# Side-chain swaps in a minibinder against an HxlR-type helix-turn-helix protein

The starting design is an 86-residue helical minibinder that rests three helices against an HTH hxlR-type domain-containing protein from Actinomycetota. All structures and binding effects here are computed, not measured.

Target sequence: MPPGTLAQRLVELERRYAVSILYASYEGCTRFNEFQQALGEIPPGTLVQRLVELERAGVLRREVRDARPPLVEYVLTGDGLRLRSVVDALAVWARA

Starting design: GPPLTGEEEARQFLRRVAKTEEQYRIVLESLQAAFYQSDSERNIQFVVDASRANRDFVAGMSPRLAREADRLARRAERKLARKRAQ

Predicted starting complex, target first:
């Protein structure tokens, strides 16, 4: 499936943990350890894979902050922010 | 069947997420993020395994990326050894 299509973006959101990562991002998580702590027992390979996929889908982007060692953050894009109402609705459903 | 080793899991991971040199570079940068942002032995072990696999898969494609992946693997190995000695 070609990247950047509607179908590709929907497939990435269908992956296990993808919506949970977005929820954590709306709550302020930007660093790998913050996502891992927020999601609990997510395997580290799965977390790396999902972050790469969400970046590829244009939902998150990597930012390298000038620090020693360099600080890498995964921040919401404008497209990622537009998904908030969808993720909020899922969160309401999940609390029921 | 028996559970996969960490190395086998790391190789399967890379096959799922990368085909091109650019995709291997992105994975390597994400592994660097995981390494610098965690002292978890589980995360460090994953970075060792995945960086070695990345090095191996990208070696014929980009010697430069292979060297970068190898450097991360070696740094993660040293950190893991130090953590285990504590």
């Amino acid at each position: 499936m070609p990247p950047g299509t509607l179908a590709q973006r929907l497939v990435e959101l269908e992956r296990r943990y993808a919506v949970s990562i977005l929820y954590a991002s709306y709550e302020g998580c930007t660093r790998f350890n913050e996502f891992q702590q927020a999601l609990g027992e997510i395997p580290p390979g799965t977390l790396v894979q999902r972050l790469v996929e969400l970046e590829r889908a244009g939902v998150l982007r990597r930012e390298v902050r000038d620090a020693r060692p360099p600080l890498v953050e995964y921040v919401l894009t404008g497209d990622g922010l537009r998904l908030r109402s969808v993720v909020d609705a899922l969160a309401v459903w999940a609390r029921a | 069947g028996p559970p996969l080793t960490g190395e086998e899991e790391a190789r399967q991971f890379l096959r799922r997420v990368a085909k091109t040199e650019e995709q291997y570079r992105i994975v390597l940068e994400s592994l660097q993020a995981a390494f610098y942002q965690s002292d978890s032995e589980r995360n460090i072990q994953f970075v060792v395994d995945a960086s070695r696999a990345n090095r191996d898969f990208v070696a014929g494609m980009s010697p430069r990326l292979a060297r970068e992946a190898d450097r991360l693997a070696r740094r993660a190995e040293r950190k893991l050894a130090r953590k285990r000695a504590q």

The binder's helix 1 lays F13, R16 and V17 around target Q49. Helix 2 runs from a salt bridge between E29 and target R62 to Q37, which hydrogen-bonds to the target backbone. Helix 3 sets R42, N43 and F46 around target P44.

Each mutant is compared with the template, the best design so far. Residues are the binder's unless labelled as the target's.

## R16->Y and F46->D

With R16->Y and F46->D applied, predicted binding is greatly reduced. The mutant has no reliable docked position. In the template, R16 hydrogen-bonds to target Q49, and F46 covers target P44, G45 and V48. A carboxylate on that nonpolar patch is plausibly costly, though either swap could be responsible.

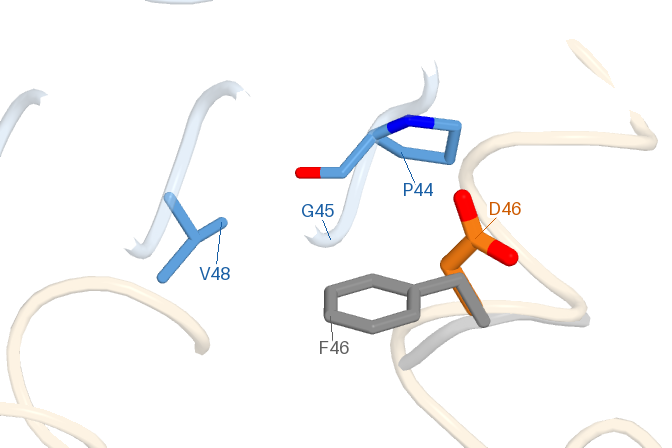
F46->D, overlaid on the earlier design's pose by target P44, G45 and V48, with the old side chain gray, the new one orange and the target's residues blue. Dashes in these pictures mark polar contacts in a single prediction; the text follows the consensus of the predictions, so the two can differ.

## F13->Y

The F13->Y mutant, modelled with the target, is seemingly a much weaker binder. F13 lies against target V48 and Q49 in helix 1, whereas Y13 yields no trustworthy placement. Only a hydroxyl is added, suggesting the site lacks room or a polar partner for it.

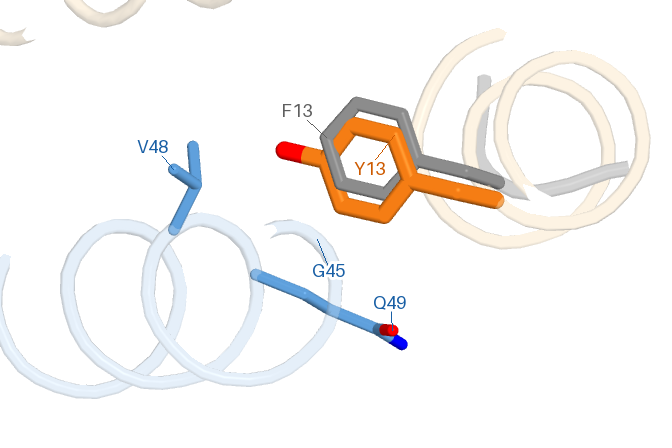
F13->Y beside target G45, V48 and Q49.

## V17->A, Y36->L and R42->P

After V17->A, Y36->L and R42->P, predicted affinity is lower. The docking becomes uncertain. The swaps shrink side chains that touch target Q49, P69 and P43 with P44, respectively, and proline may also disturb helix 3. Their effects cannot be separated.

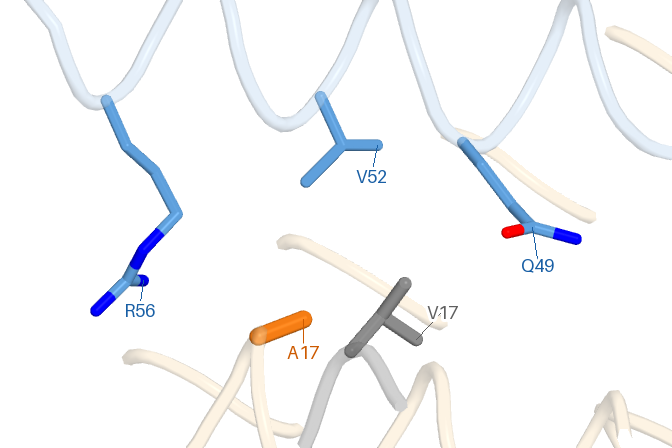
V17->A beside target Q49, V52 and R56.

## V17->E

As a result of V17->E, computed affinity increases. E17 gives up valine's contact with target Q49, keeps the backbone hydrogen bond to target R56, and adds a salt bridge to that arginine, a likely source of the gain. Helix 1 contacts also shift, and R25 no longer sits near the like-charged target R62. This mutant becomes the template.

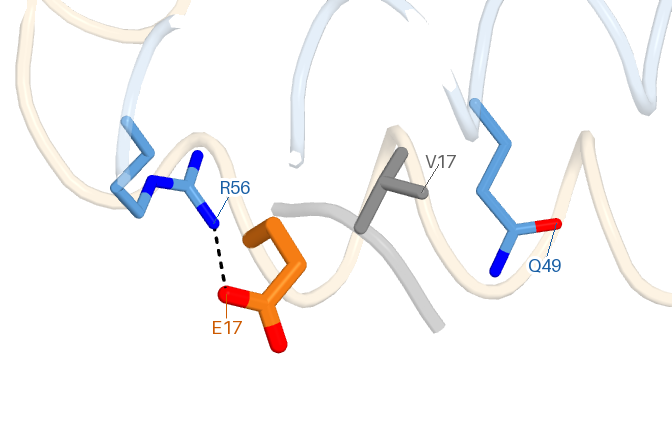
V17->E with target Q49 and R56.

## E17->V, A34->I and Q37->E

The swaps are E17->V, A34->I and Q37->E, and the predicted outcome is an improvement. V17 trades the salt bridge for its original contact with target Q49. I34 offers target F32 more nonpolar surface than alanine does. E37 hydrogen-bonds to the backbone of target N33, replacing glutamine's bonds to the backbone of target F32 and V72.

Since position 17 is back where it started, the advance over the starting design belongs jointly to I34 and E37. All three swaps carry forward.

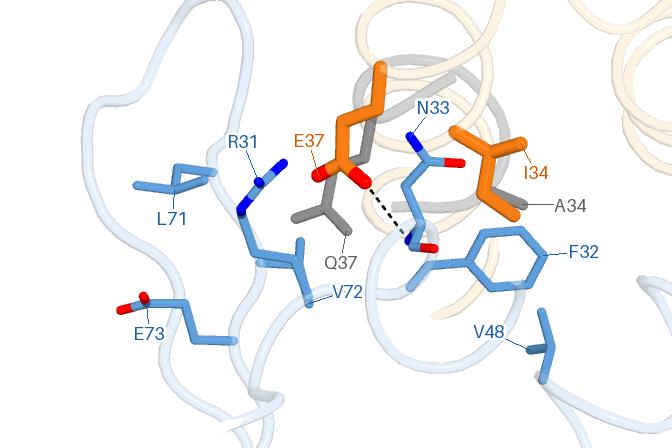
Q37->E and A34->I among target R31, F32, N33, V48 and V72.

## N43->L

With N43->L applied, binding is expected to fall sharply. N43, in helix 3, hydrogen-bonds to target Q36. Leucine is similar in size but cannot make that bond, and the mutant finds no dependable binding mode. This spot probably needs a polar partner.

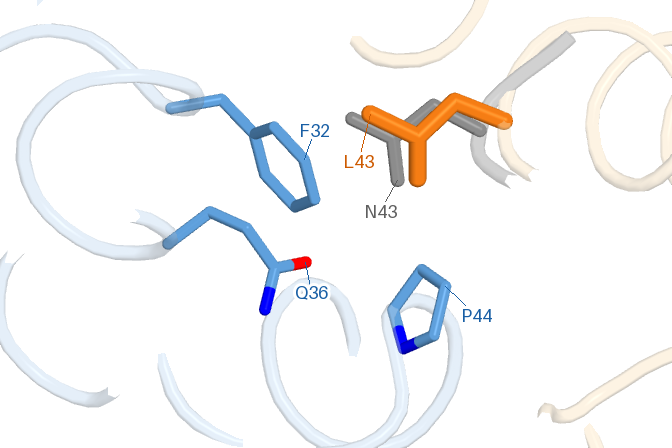
N43->L near target F32, Q36 and P44.

## I26->E and Q32->R

The mutant carrying I26->E and Q32->R is modelled as a stronger binder. Like isoleucine, E26 leans on target R62 and keeps a backbone hydrogen bond to it, but it also approaches the like-charged target E55. Position 32 has no consistent target contact before or after. The contacts do not explain the gain, and both swaps enter the template.

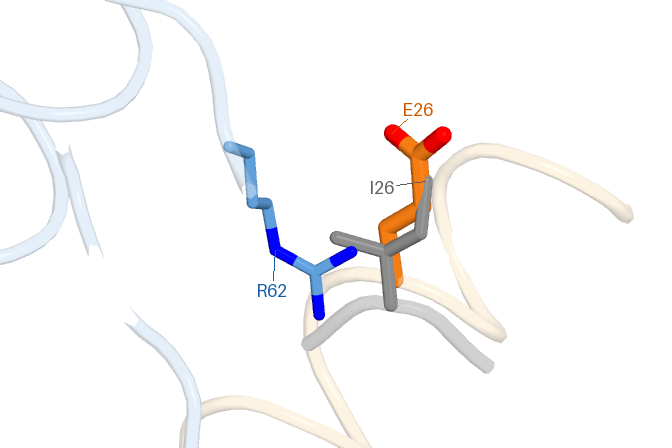
I26->E next to target R62.

## L14->M and S30->I

After L14->M and S30->I, predicted affinity is higher. Position 14 makes no lasting target contact either way. In helix 2, I30 exchanges serine's hydrogen bond to target Y74 for contact with target V48 and R62. E26 now forms a salt bridge with target R62 in place of the backbone bond, and F46 regains target V48.

Better nonpolar filling is a plausible cause, though M14 may contribute indirectly. Both swaps are kept.

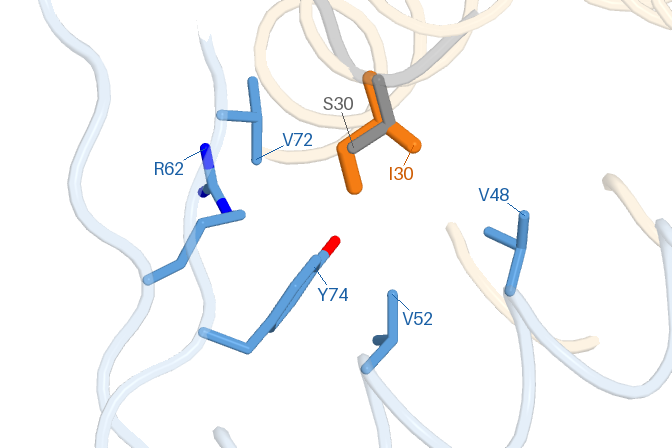
S30->I among target V48, V52, R62, V72 and Y74.

## A33->L

As a result of A33->L, computed affinity drops steeply. Leucine still touches target V72, but E29 loses its salt bridge with target R62 and Y36 loses target P70. With losses on both sides of the swap, the larger side chain probably wedges helix 2 away from the target.

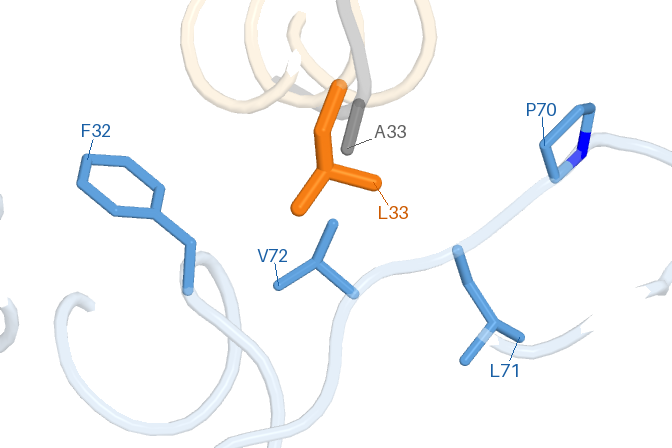
A33->L facing target F32, P70, L71 and V72.

## E37->N and R42->Y

E37->N and R42->Y go in together, and the predicted outcome is a large decline. N37 keeps a hydrogen bond from its own backbone to target N33, but loses glutamate's packing there and its bond to that residue's backbone. Y42 touches target P44 as arginine does. The shorter reach at 37 may matter, although both swaps also remove a charge.

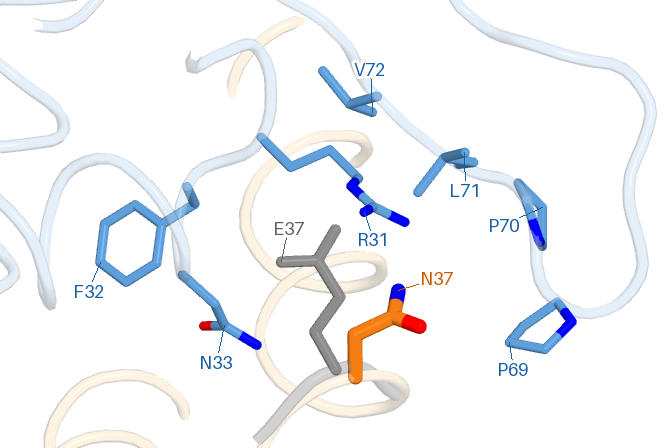
E37->N near target R31, F32, N33 and V72.

## I34->A, Y36->W and R42->H

With I34->A, Y36->W and R42->H applied, binding is presumably much reduced. A34 still meets target F32, with less surface to offer. W36 retains target P69 but not P70, and H42 stays on target P44. Thinner nonpolar coverage could explain the result, but no swap is isolated.

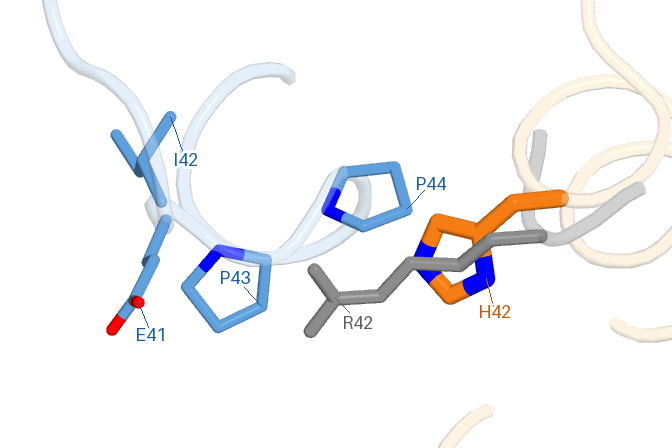
R42->H alongside target E41, I42, P43 and P44.

## R16->K and E26->Y

The R16->K and E26->Y mutant is a weaker binder in the model. K16 preserves the contact with target Q49. Y26 still rests against target R62 but cannot form glutamate's salt bridge, and Q23 loses touch with target R56. The missing charge pair is the likelier cause, though untested alone.

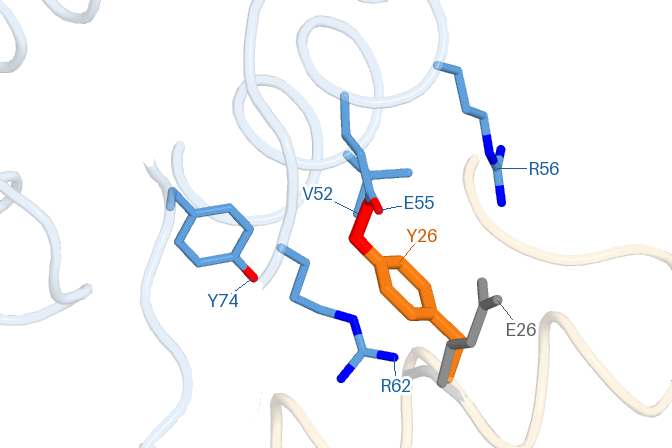
E26->Y among target V52, E55, R56, R62 and Y74.

## V17->W and S38->Q

After V17->W and S38->Q, predicted affinity is far lower. W17 keeps valine's contacts and spreads onto target V52 and R56. In the loop after helix 2, S38 only grazes target N33, and Q38 grazes target Q36 as well. The added contacts do not account for the loss, though tryptophan may be too bulky here.

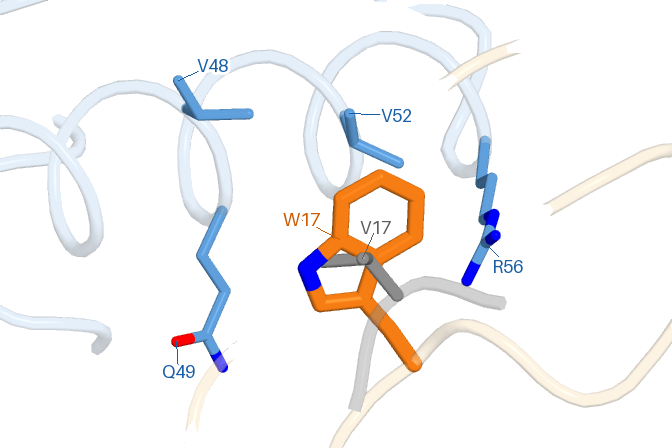
V17->W beside target V48, Q49, V52 and R56.

## I30->L and R82->A

With I30->L and R82->A, computed affinity roughly holds. L30 keeps target V48 and exchanges target R62 for target V72 and Y74. E26 reverts from its salt bridge to a backbone bond, and Y36 loses target P70. Position 82, in helix 4, has no regular target contact either way. Gains and losses seem to cancel, and the template stays.

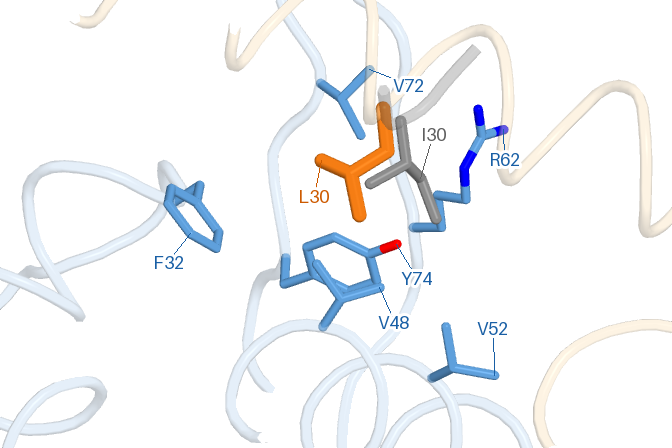
I30->L among target F32, V48, V52, R62, V72 and Y74.

## V17->F and I30->V

The swaps are V17->F and I30->V, and the modelled outcome is a severe decline. F17 keeps valine's contacts and adds target E53, while F13 loses target G45 and R16 leaves target Q49, ending up near the like-charged target R15. V30 retains target V48 but no longer reaches target R62. Crowding at 17, underfilling at 30, or both could be responsible.

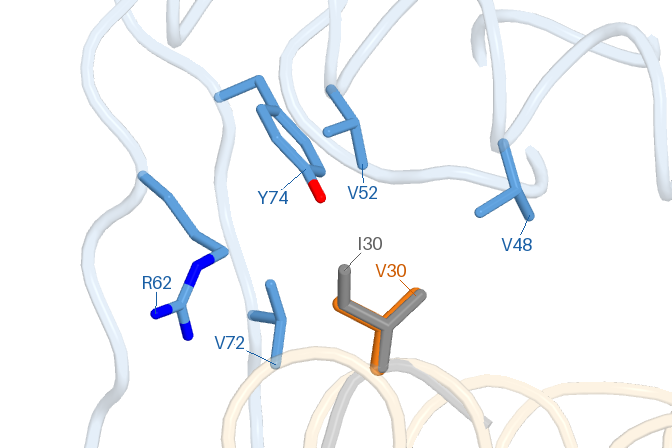
I30->V with target V48, V52, R62, V72 and Y74.

## E26->I and E37->Q

With E26->I and E37->Q applied, predicted binding is greatly reduced. Both swaps restore starting residues. I26 touches target R62 without a salt bridge, and Q37 keeps only the bond from its own backbone to target N33. This suggests that at least one of the glutamates matters considerably.

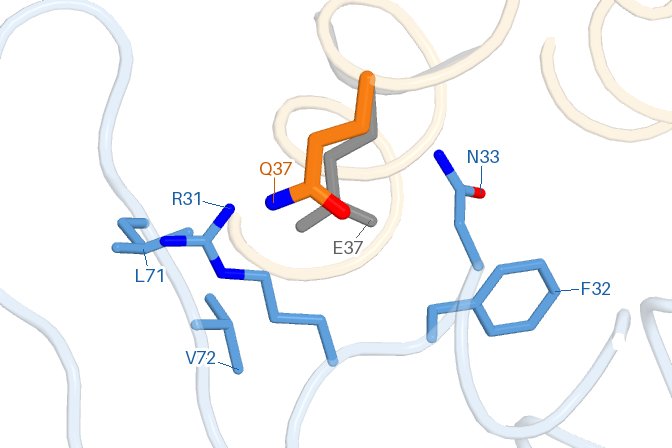
E37->Q near target R31, F32, N33, L71 and V72.

## The best design and what the target wants

The best design is the template established by L14->M and S30->I, which also carries I26->E, Q32->R, A34->I and Q37->E. It has a confidently modelled interface and is predicted to bind far better than the start.

Final design: GPPLTGEEEARQFMRRVAKTEEQYREVLEILRAIFYESDSERNIQFVVDASRANRDFVAGMSPRLAREADRLARRAERKLARKRAQ

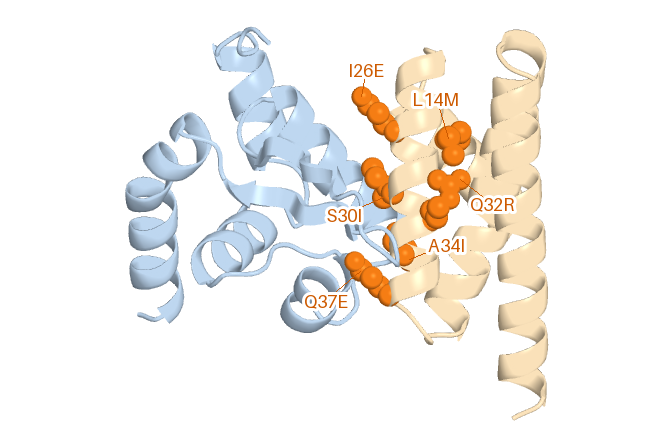
The final complex, with the target pale blue, the binder pale orange and side chains that differ from the start as orange spheres.

The predictions favor a closely fitted nonpolar center: phenylalanine at 13 and 46 over target G45 and V48, isoleucine or leucine at 30 against target V48, and isoleucine at 34 on target F32. Position 33, facing target V72, does better with alanine than leucine.

Around that center, they favor polar partners: glutamates at 26 and 29 for target R62, glutamate at 37 for the backbone of target N33, and asparagine at 43 for target Q36. Position 17 accepts valine, or glutamate paired with target R56. R16, Y36 and R42 are worth retaining against target Q49, P69 and P44, respectively. The preferences at 16, 26, 30, 34, 36, 37, 42 and 46 rest on combined swaps, and 29 is never varied.

The clearest predicted liabilities, each tested alone, are tyrosine at 13, leucine at 33 and leucine at 43. Aromatics at 17, valine at 30 and aspartate at 46 are also suspect, though each appears only alongside another swap.